Q: Which surface of the target does this binder cover?

A: The target is a phage tail protein from Mesorhizobium, and the binder is a nanobody. It covers a face built from neighbouring strands, with charged and nonpolar side chains side by side, and the loops next to them, which add a tryptophan, a glycine and prolines. The second and third binding loops (CDR2 and CDR3) make most of the contacts, with help from the framework. Structures and binding outcomes here are all computed, not measured, and may be mistaken.

Q: These are the two starting sequences, each numbered straight along its chain.
Target: MQTFTVELMRDGKAVERAEVQAENAVVAGETWGPVTIPYGEEPDIGEWIRVTHPDGSTTNWFEPAA
Starting nanobody: DVQLVESGGGLVNPGGSLRLSCAASGRTFSDLTFGWFRQAPGKEREFVVAITRRNVTIDAVSLEGRFTISRDNAKNTVYLQINSLRPEDTAVYYCASRRHTRIRSLSRPADWDYWGQGTLVTVSS

Modelled complex:
């Protein structure tokens, strides 16, 4: 179990934030519900999930699942 | 199915602290996500903070971490601790609850199933 910072992003800005104990970043990323693991660069418009690892510098991003 | 009653509002000085309570009745307390919203005069209801059934707390980034939610499943009660109070925190504070469903954001009041009647917090200017 590690502590991740998870954020709901909207149009390039964090709007909701949580500190989550999870086994990995994908599980942490599901704080607002199911996600998909995308390919490519983090978006700059719309809504998505950003997960920051315990080291503070490693990040992942996920899309909310429909 | 769920009744929510807020208490603890009142008049406070700037820089002070206040703890609000939300008593919940109903048989599904432990399965619900609870949240606090607030509504200042002339403004829309604003998301403050939520706590999930698994005790994950989610806060509005714009409020800078001054609001802390907790839950006590034994007492069927949810709390809001408000620190470093400012005049702009003056508002009616509402407790709300919801079941988990497919959602992307907690900030929309329309996505919350049950609401208390609110408790007024006034911060002197």
């Amino acid at each position: 179990m590690q502590t991740f910072t998870v954020e709901l992003m909207r149009d390039g800005k964090a709007v909701e934030r949580a500190e989550v104990q999870a086994e990995n970043a994908v599980v942490a990323g599901e704080t607002w519900g199911p996600v998909t693991i995308p390919y490519g660069e983090e978006p700059d418009i719309g809504e998505w999930i950003r997960v920051t690892h315990p080291d503070g510098s490693t990040t992942n991003w996920f899309e909310p699942a429909a | 199915d769920v009744q929510l009653v807020e208490s603890g509002g009142g008049l406070v000085n700037p820089g002070g602290s206040l703890r609000l309570s939300c008593a919940a009745s109903g048989r599904t307390f432990s399965d619900l996500t609870f949240g606090w919203f607030r509504q200042a005069p002339g403004k829309e209801r604003e998301f403050v903070v939520a706590i999930t059934r698994r005790n994950v707390t989610i806060d509005a980034v714009s409020l800078e971490g001054r609001f802390t939610i907790s839950r006590d499943n034994a007492k069927n009660t949810v709390y809001l601790q408000i620190n470093s109070l400012r005049p702009e925190d003056t508002a009616v504070y509402y407790c709300a609850s919801r079941r988990h469903t497919r959602i992307r954001s907690l900030s929309r009041p329309a996505d919350w199933d049950y609401w208390g009647q609110g408790t007024l917090v006034t911060v002197s200017s």
The first variant carries two substitutions: aspartate 59 to isoleucine in CDR2 and arginine 102 to glycine in CDR3. What happens?

A: It is predicted to bind better, and it becomes the incumbent. Residue 59 keeps its backbone-to-backbone hydrogen bond with the target's Arg17, and the new isoleucine also packs against that residue. At 102, a marginal contact with the target's Ala66 gives way to a marginal one with Trp32. Perhaps isoleucine helps by resting on the hydrocarbon part of Arg17, but the pair is not separated, so neither substitution can take the credit.

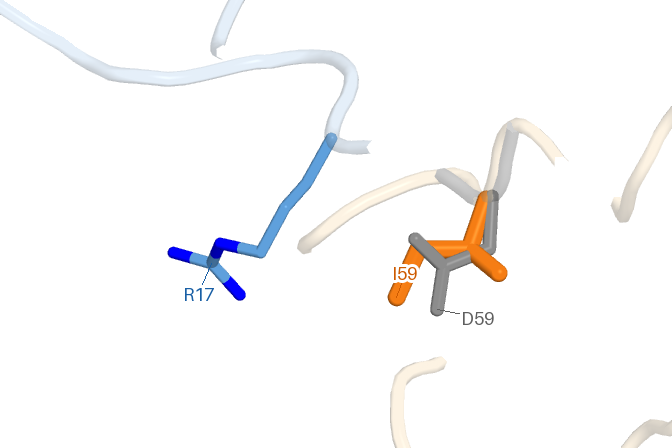
Aspartate 59 to isoleucine beside the target's Arg17, with the old side chain gray, the new one orange and the target blue. Only one of the repeated predictions is pictured each time, with dashes for its possible hydrogen bonds; the text counts only contacts that most of the models share.

Q: Next, isoleucine 58 to phenylalanine, alone. This CDR2 residue packs on the target's Thr31 and Trp32. Does an aromatic ring suit the spot?

A: It is predicted to bind far worse, so the incumbent stays. The model cannot place Phe58 with confidence, which leaves no new contacts to interpret. One inference is that the ring is too large for the space isoleucine fills.

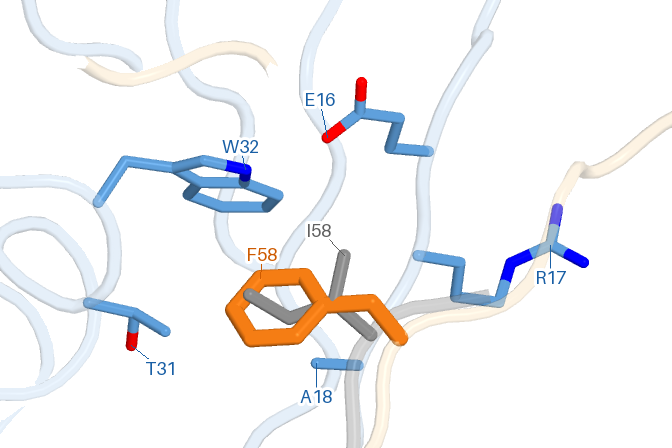
Isoleucine 58 to phenylalanine, with the target's Glu16, Arg17, Ala18, Thr31 and Trp32.

Q: What about isoleucine 58 to leucine together with isoleucine 59 to threonine?

A: This variant is predicted to be strongly deleterious and is dropped. Neither new residue is placed reliably, so the packing of Ile58 on the target's Thr31 and Trp32, and that of Ile59 on Arg17, can no longer be counted on. Leucine is as nonpolar as isoleucine but differently branched, while threonine is more polar. The contacts don't show which change matters more.

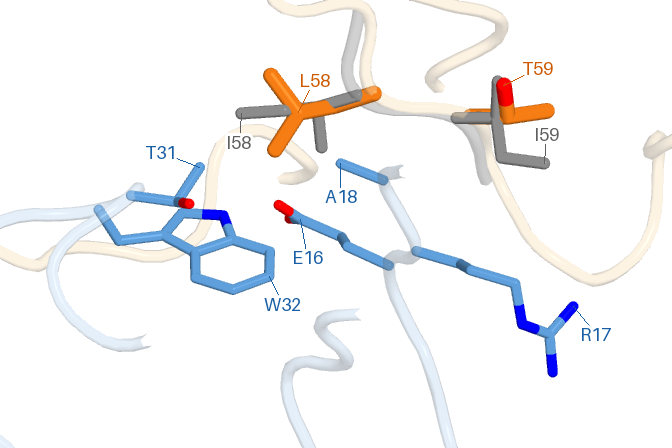
Isoleucine 58 to leucine and isoleucine 59 to threonine, with the target's Glu16, Arg17, Ala18, Thr31 and Trp32.

Q: Now isoleucine 58 to tyrosine, paired with serine 105 to tyrosine. Ser105 sits in CDR3 and hydrogen-bonds to the target's Arg10 and Glu16.

A: Binding is predicted to be far worse, and the incumbent is kept. Both tyrosines lack a trustworthy position. Two bulky rings replace two smaller side chains, so crowding is a fair guess, though the pair cannot be split.

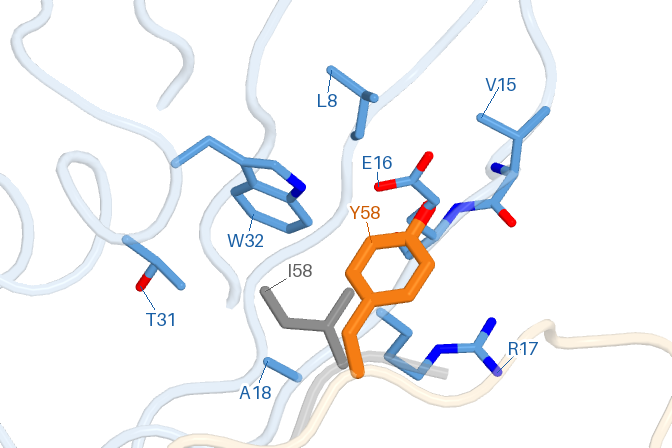
Isoleucine 58 to tyrosine, with the variant laid onto the earlier design's pose, near the target's Leu8, Val15, Glu16, Arg17, Ala18, Thr31 and Trp32.

Q: Suppose Ile58 is left alone, and the substitutions are glycine 102 to glutamine and serine 105 to phenylalanine.

A: The variant is predicted to bind worse, so it is not carried forward. Phe105 packs on the target's Leu8 and Glu47, but serine's hydrogen bonds to Arg10 and Glu16 disappear. Gln102 finds no lasting contact, and the binder's own Phe47, in the framework, stops packing on Glu16. A likely reason is that a nonpolar ring cannot satisfy the charged residues serine was bonding, though glutamine 102 may contribute.

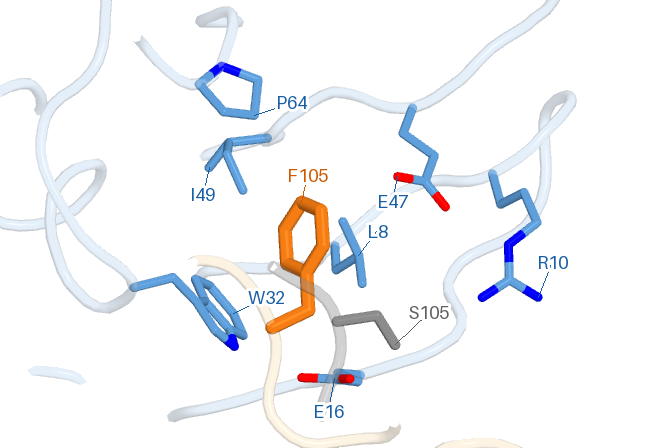
Serine 105 to phenylalanine, with the target's Leu8, Arg10, Glu16, Trp32, Glu47, Ile49 and Pro64.

Q: And a smaller nonpolar residue there: serine 105 to valine, with arginine 104 to lysine beside it?

A: It is predicted to bind far worse, and the incumbent holds. Lys104 actually gains contacts: it packs on the target's Pro64 and Ala66, and its side chain hydrogen-bonds to the backbone of Ala65. Val105 packs on Leu8 but loses both of serine's hydrogen bonds. That loss may outweigh the gains, although the two substitutions are not tested apart.

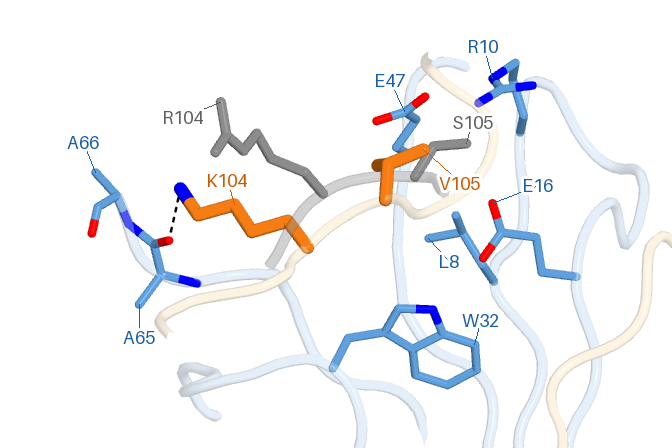
Serine 105 to valine and arginine 104 to lysine, with the target's Leu8, Arg10, Glu16, Trp32, Glu47, Ala65 and Ala66.

Q: Back to CDR2 with a polar residue: isoleucine 58 to asparagine, alone.

A: This is predicted to be strongly deleterious, and the incumbent is unchanged. Asn58 has no dependable position in the model. Asparagine is polar and offers little nonpolar surface, so it is probably a poor stand-in for isoleucine's packing on the target's Thr31 and Trp32.

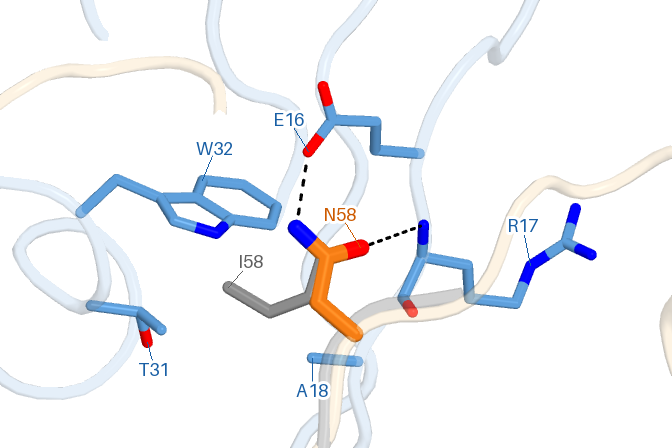
Isoleucine 58 to asparagine, with the target's Glu16, Arg17, Ala18, Thr31 and Trp32.

Q: Serine 105 to methionine, by itself?

A: Binding is predicted to be far worse, so the substitution is discarded. Met105 packs on the target's Leu8 and Arg10, in place of the hydrogen bonds to Arg10 and Glu16. With nothing else altered, the drop belongs to this position. The likely reason is that a wholly nonpolar side chain sits poorly between charged residues.

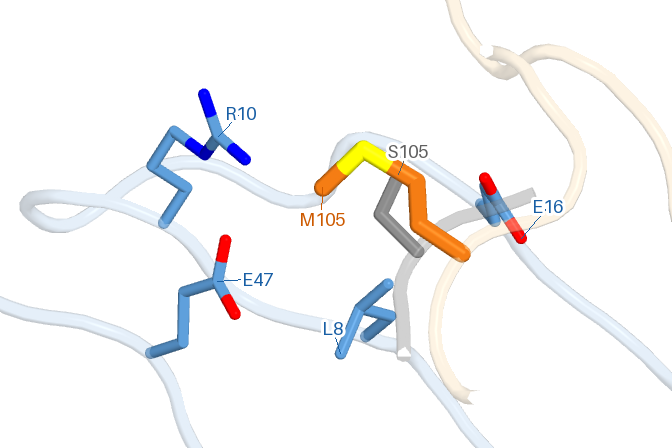
Serine 105 to methionine, with the target's Leu8, Arg10, Glu16 and Glu47.

Q: The next pair is valine 56 to phenylalanine in CDR2 and isoleucine 103 to leucine in CDR3. Ile103 packs on the target's Trp32, Gly33 and Pro64.

A: The pair is predicted to bind far worse and goes no further. Phe56 packs on the target's Val20, where valine made only marginal contacts. Leu103 keeps Trp32 and gains a backbone-to-backbone hydrogen bond with Gly33, but no longer packs on Pro64. The binder's Ile58 also loses its packing on Thr31. These mixed changes don't account for so large a drop.

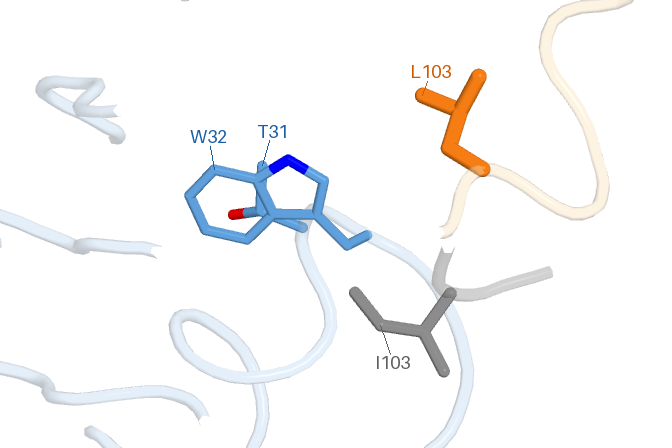
Isoleucine 103 to leucine, with the old binder laid onto the new pose, near the target's Thr31 and Trp32.

Q: Isoleucine 103 to phenylalanine, alone?

A: It is predicted to be beneficial, and this variant becomes the incumbent. Phe103 packs on the target's Leu8, Trp32, Gly33, Pro34, Val35, Ile49 and Pro64, a much wider set than isoleucine reached. The binder's neighbouring Arg104 gains a backbone-to-backbone hydrogen bond with Trp32. The inference is that a large aromatic side chain covers more of this mostly nonpolar patch.

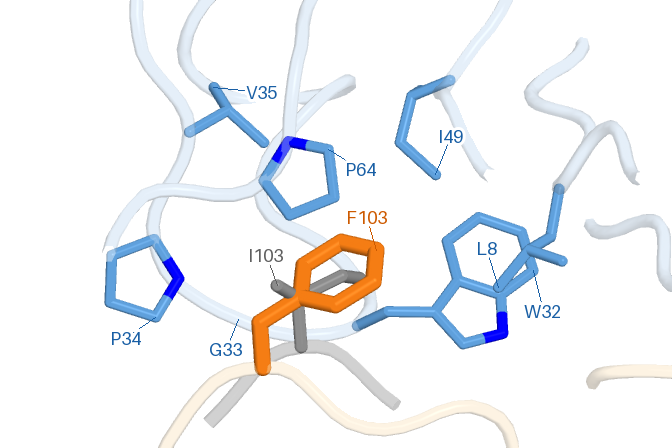
Isoleucine 103 to phenylalanine, with the target's Leu8, Trp32, Gly33, Pro34, Val35, Ile49 and Pro64.

Q: From that incumbent, phenylalanine 103 to leucine, with isoleucine 59 to aspartate?

A: The variant is predicted to bind far worse and is rejected. Leu103 keeps only a marginal contact with the target's Trp32. Asp59 holds the backbone hydrogen bond with Arg17 but loses the packing, while the binder's Arg104 gains packing on Pro64. Aspartate's charge is opposite to that of Arg17, so charge alone would not predict a loss. The lost nonpolar contact at 103 is a plausible cause, not an isolated one.

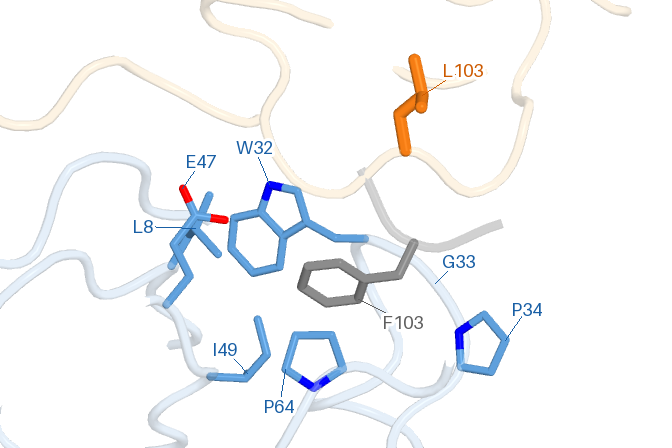
Phenylalanine 103 to leucine, with the target's Leu8, Trp32, Gly33, Pro34, Glu47, Ile49 and Pro64.

Q: Phenylalanine 103 to isoleucine, with histidine 100 to isoleucine, also in CDR3?

A: It is predicted to bind worse, so the incumbent remains. Ile103 only grazes the target's Trp32, and Ile100 makes no lasting contact where histidine made marginal ones. Two of the binder's hydrogen bonds also go: Arg104 to Trp32 and Ser107 to Glu16. The smaller residue at 103 probably covers too little, but the change at 100 clouds the reading.

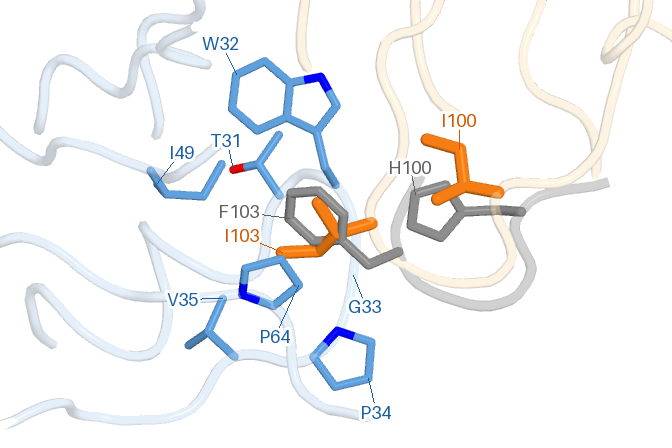
Phenylalanine 103 to isoleucine and histidine 100 to isoleucine, with the target's Thr31, Trp32, Gly33, Pro34, Val35, Ile49 and Pro64.

Q: A larger aromatic, then: phenylalanine 103 to tryptophan, with serine 105 to isoleucine?

A: This one is predicted to be deleterious and is set aside. Trp103 keeps all of phenylalanine's packing except that on the target's Leu8, which Ile105 now packs on instead. Serine's hydrogen bond to Arg10 is lost, while the binder's Ser107 gains packing on Glu16. Nonpolar isoleucine at 105 is the likelier culprit, given methionine's result there, but tryptophan is never tested alone.

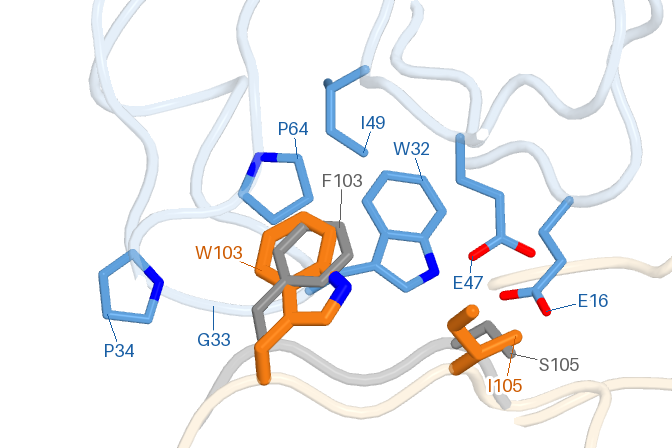
Phenylalanine 103 to tryptophan and serine 105 to isoleucine, with the target's Glu16, Trp32, Gly33, Pro34, Glu47, Ile49 and Pro64.

Q: Phenylalanine 103 to threonine, with valine 56 to tyrosine?

A: Binding is predicted to be far worse, and the incumbent stands. There are gains: Tyr56 packs on the target's Val20 and its side chain hydrogen-bonds to the backbone of Gln21, Thr103 forms a backbone-to-backbone hydrogen bond with Trp32, and the binder's His100 bonds to the backbone of Thr31. Yet Thr103 gives up Leu8, Val35 and Ile49, and the hydrogen bonds of Arg104 to Trp32 and Ser107 to Glu16 vanish. Threonine is probably too small and polar for this patch, though Tyr56 may share the blame.

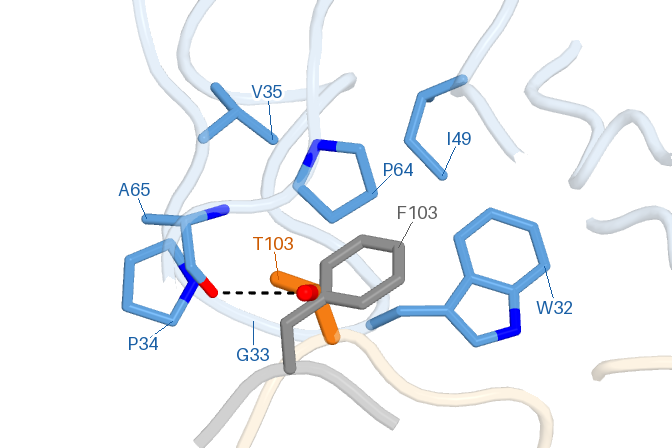
Phenylalanine 103 to threonine, with the target's Trp32, Gly33, Pro34, Val35, Ile49, Pro64 and Ala65.

Q: Isoleucine 58 to asparagine again, now on the newer incumbent and with glycine 102 to arginine?

A: It is predicted to bind far worse and is not kept. Neither Asn58 nor Arg102 is placed reliably. Asparagine alone fared just as badly earlier, so its poor match to a nonpolar spot could explain this result, while the effect of arginine stays unknown.

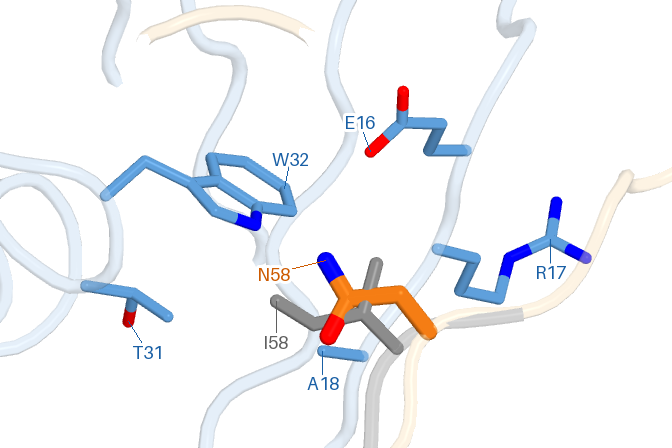
Isoleucine 58 to asparagine, with the target's Glu16, Arg17, Ala18, Thr31 and Trp32.

Q: Serine 105 to threonine, together with leucine 106 to alanine?

A: The pair is predicted to bind better and becomes the incumbent. Thr105 packs on the target's Leu8 but loses serine's hydrogen bond to Arg10. Ala106 keeps the backbone hydrogen bond to Glu16, which does not depend on leucine's side chain. The binder's Ile58 and Ser107 now also pack on Glu16, while Phe103 gives up Val35. Threonine may succeed because it adds a little nonpolar surface and stays polar, but the two substitutions share the credit.

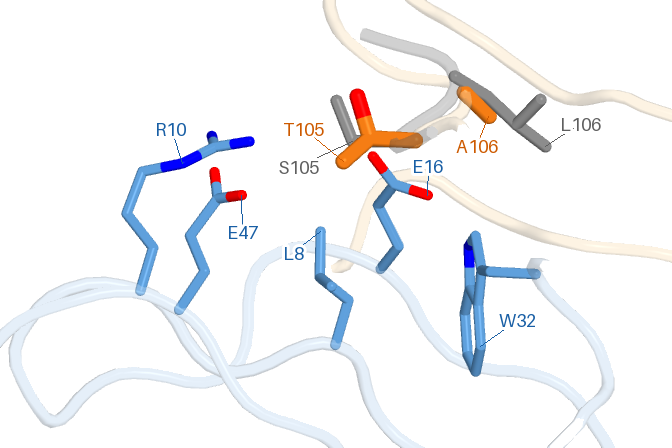
Serine 105 to threonine and leucine 106 to alanine, with the target's Leu8, Arg10, Glu16, Trp32 and Glu47.

Q: Arginine 54 to leucine in CDR2?

A: It is predicted to be neutral, so the incumbent is retained. Neither side chain makes a lasting contact with the target, which fits the absence of any clear effect.

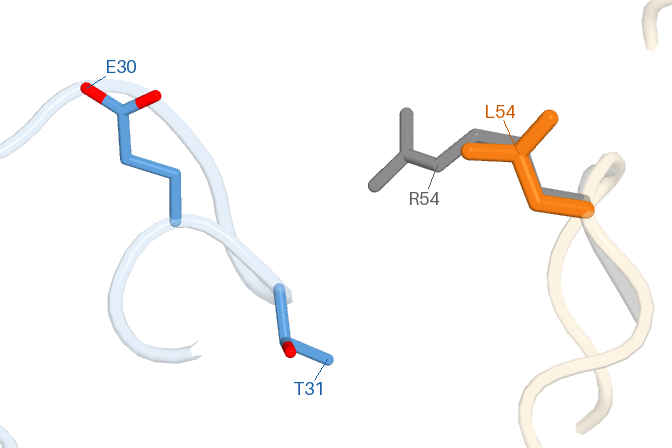
Arginine 54 to leucine, with the target's Glu30 and Thr31.

Q: Finally, isoleucine 58 to tryptophan, with glycine 102 to asparagine?

A: The variant is predicted to bind far worse, and the incumbent survives. Trp58 touches more of the target than isoleucine did, packing on Val6, Glu16, Arg17, Ala18, Thr31 and Trp32, and the binder's Glu64 gains packing on Arg17. But Ile59 loses its packing on Arg17, and Phe103 loses Leu8. The bulky tryptophan may disturb its neighbours, though Asn102 could also play a part.

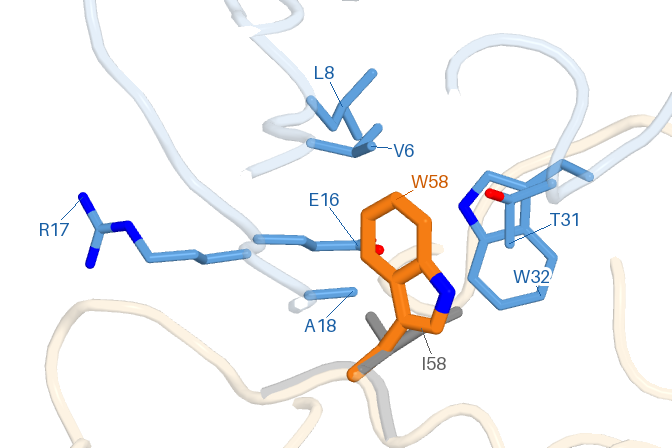
Isoleucine 58 to tryptophan, with the target's Val6, Leu8, Glu16, Arg17, Ala18, Thr31 and Trp32.

Q: Which design is best overall?

A: It is the incumbent from the threonine 105 and alanine 106 variant, which also carries Ile59, Gly102 and Phe103. It is predicted to bind far better than the starting nanobody.
Final nanobody: DVQLVESGGGLVNPGGSLRLSCAASGRTFSDLTFGWFRQAPGKEREFVVAITRRNVTIIAVSLEGRFTISRDNAKNTVYLQINSLRPEDTAVYYCASRRHTGFRTASRPADWDYWGQGTLVTVSS

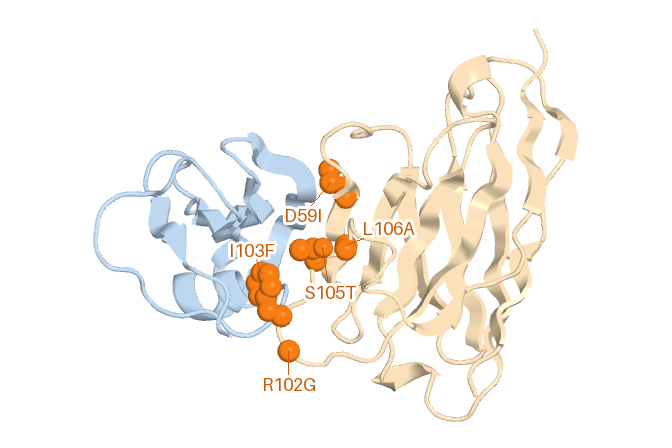
The whole final complex, with the target pale blue, the binder pale orange and the side chains that differ from the start shown as orange spheres.

Q: What does this target want from a binder?

A: The predictions favor isoleucine at 58, against the target's Glu16, Thr31 and Trp32. Phenylalanine and asparagine each fail there alone, and leucine, tyrosine and tryptophan fail in pairs. At 103 they favor phenylalanine over isoleucine, to cover the nonpolar patch around Trp32, Pro34, Ile49 and Pro64. Leucine, threonine and tryptophan also lose there, but always with a partner.

At 105, a small side chain with a hydroxyl looks best. Methionine fails alone, and larger or purely nonpolar residues fail in company. Position 59 seems to suit isoleucine, packed on the target's Arg17, though its benefit is never isolated. Glycine 102 is likewise unproven, and aromatic residues at 56 appear only in losing pairs.

Some contacts are worth preserving. Val61 packs on the target's Ala14 to Arg17 and bonds to Val15 through its backbone, as residue 106 does to Glu16. Ser107 hydrogen-bonds to Arg10 and Glu16. Charge matters too: the binder's Glu64 pairs with the target's Arg17, and Arg108 with Glu47, despite lying near the like-charged Arg10. Above all, more contacts do not guarantee a better prediction, as tryptophan 58 shows, so avoid adding bulk that may cost neighbouring residues their own contacts.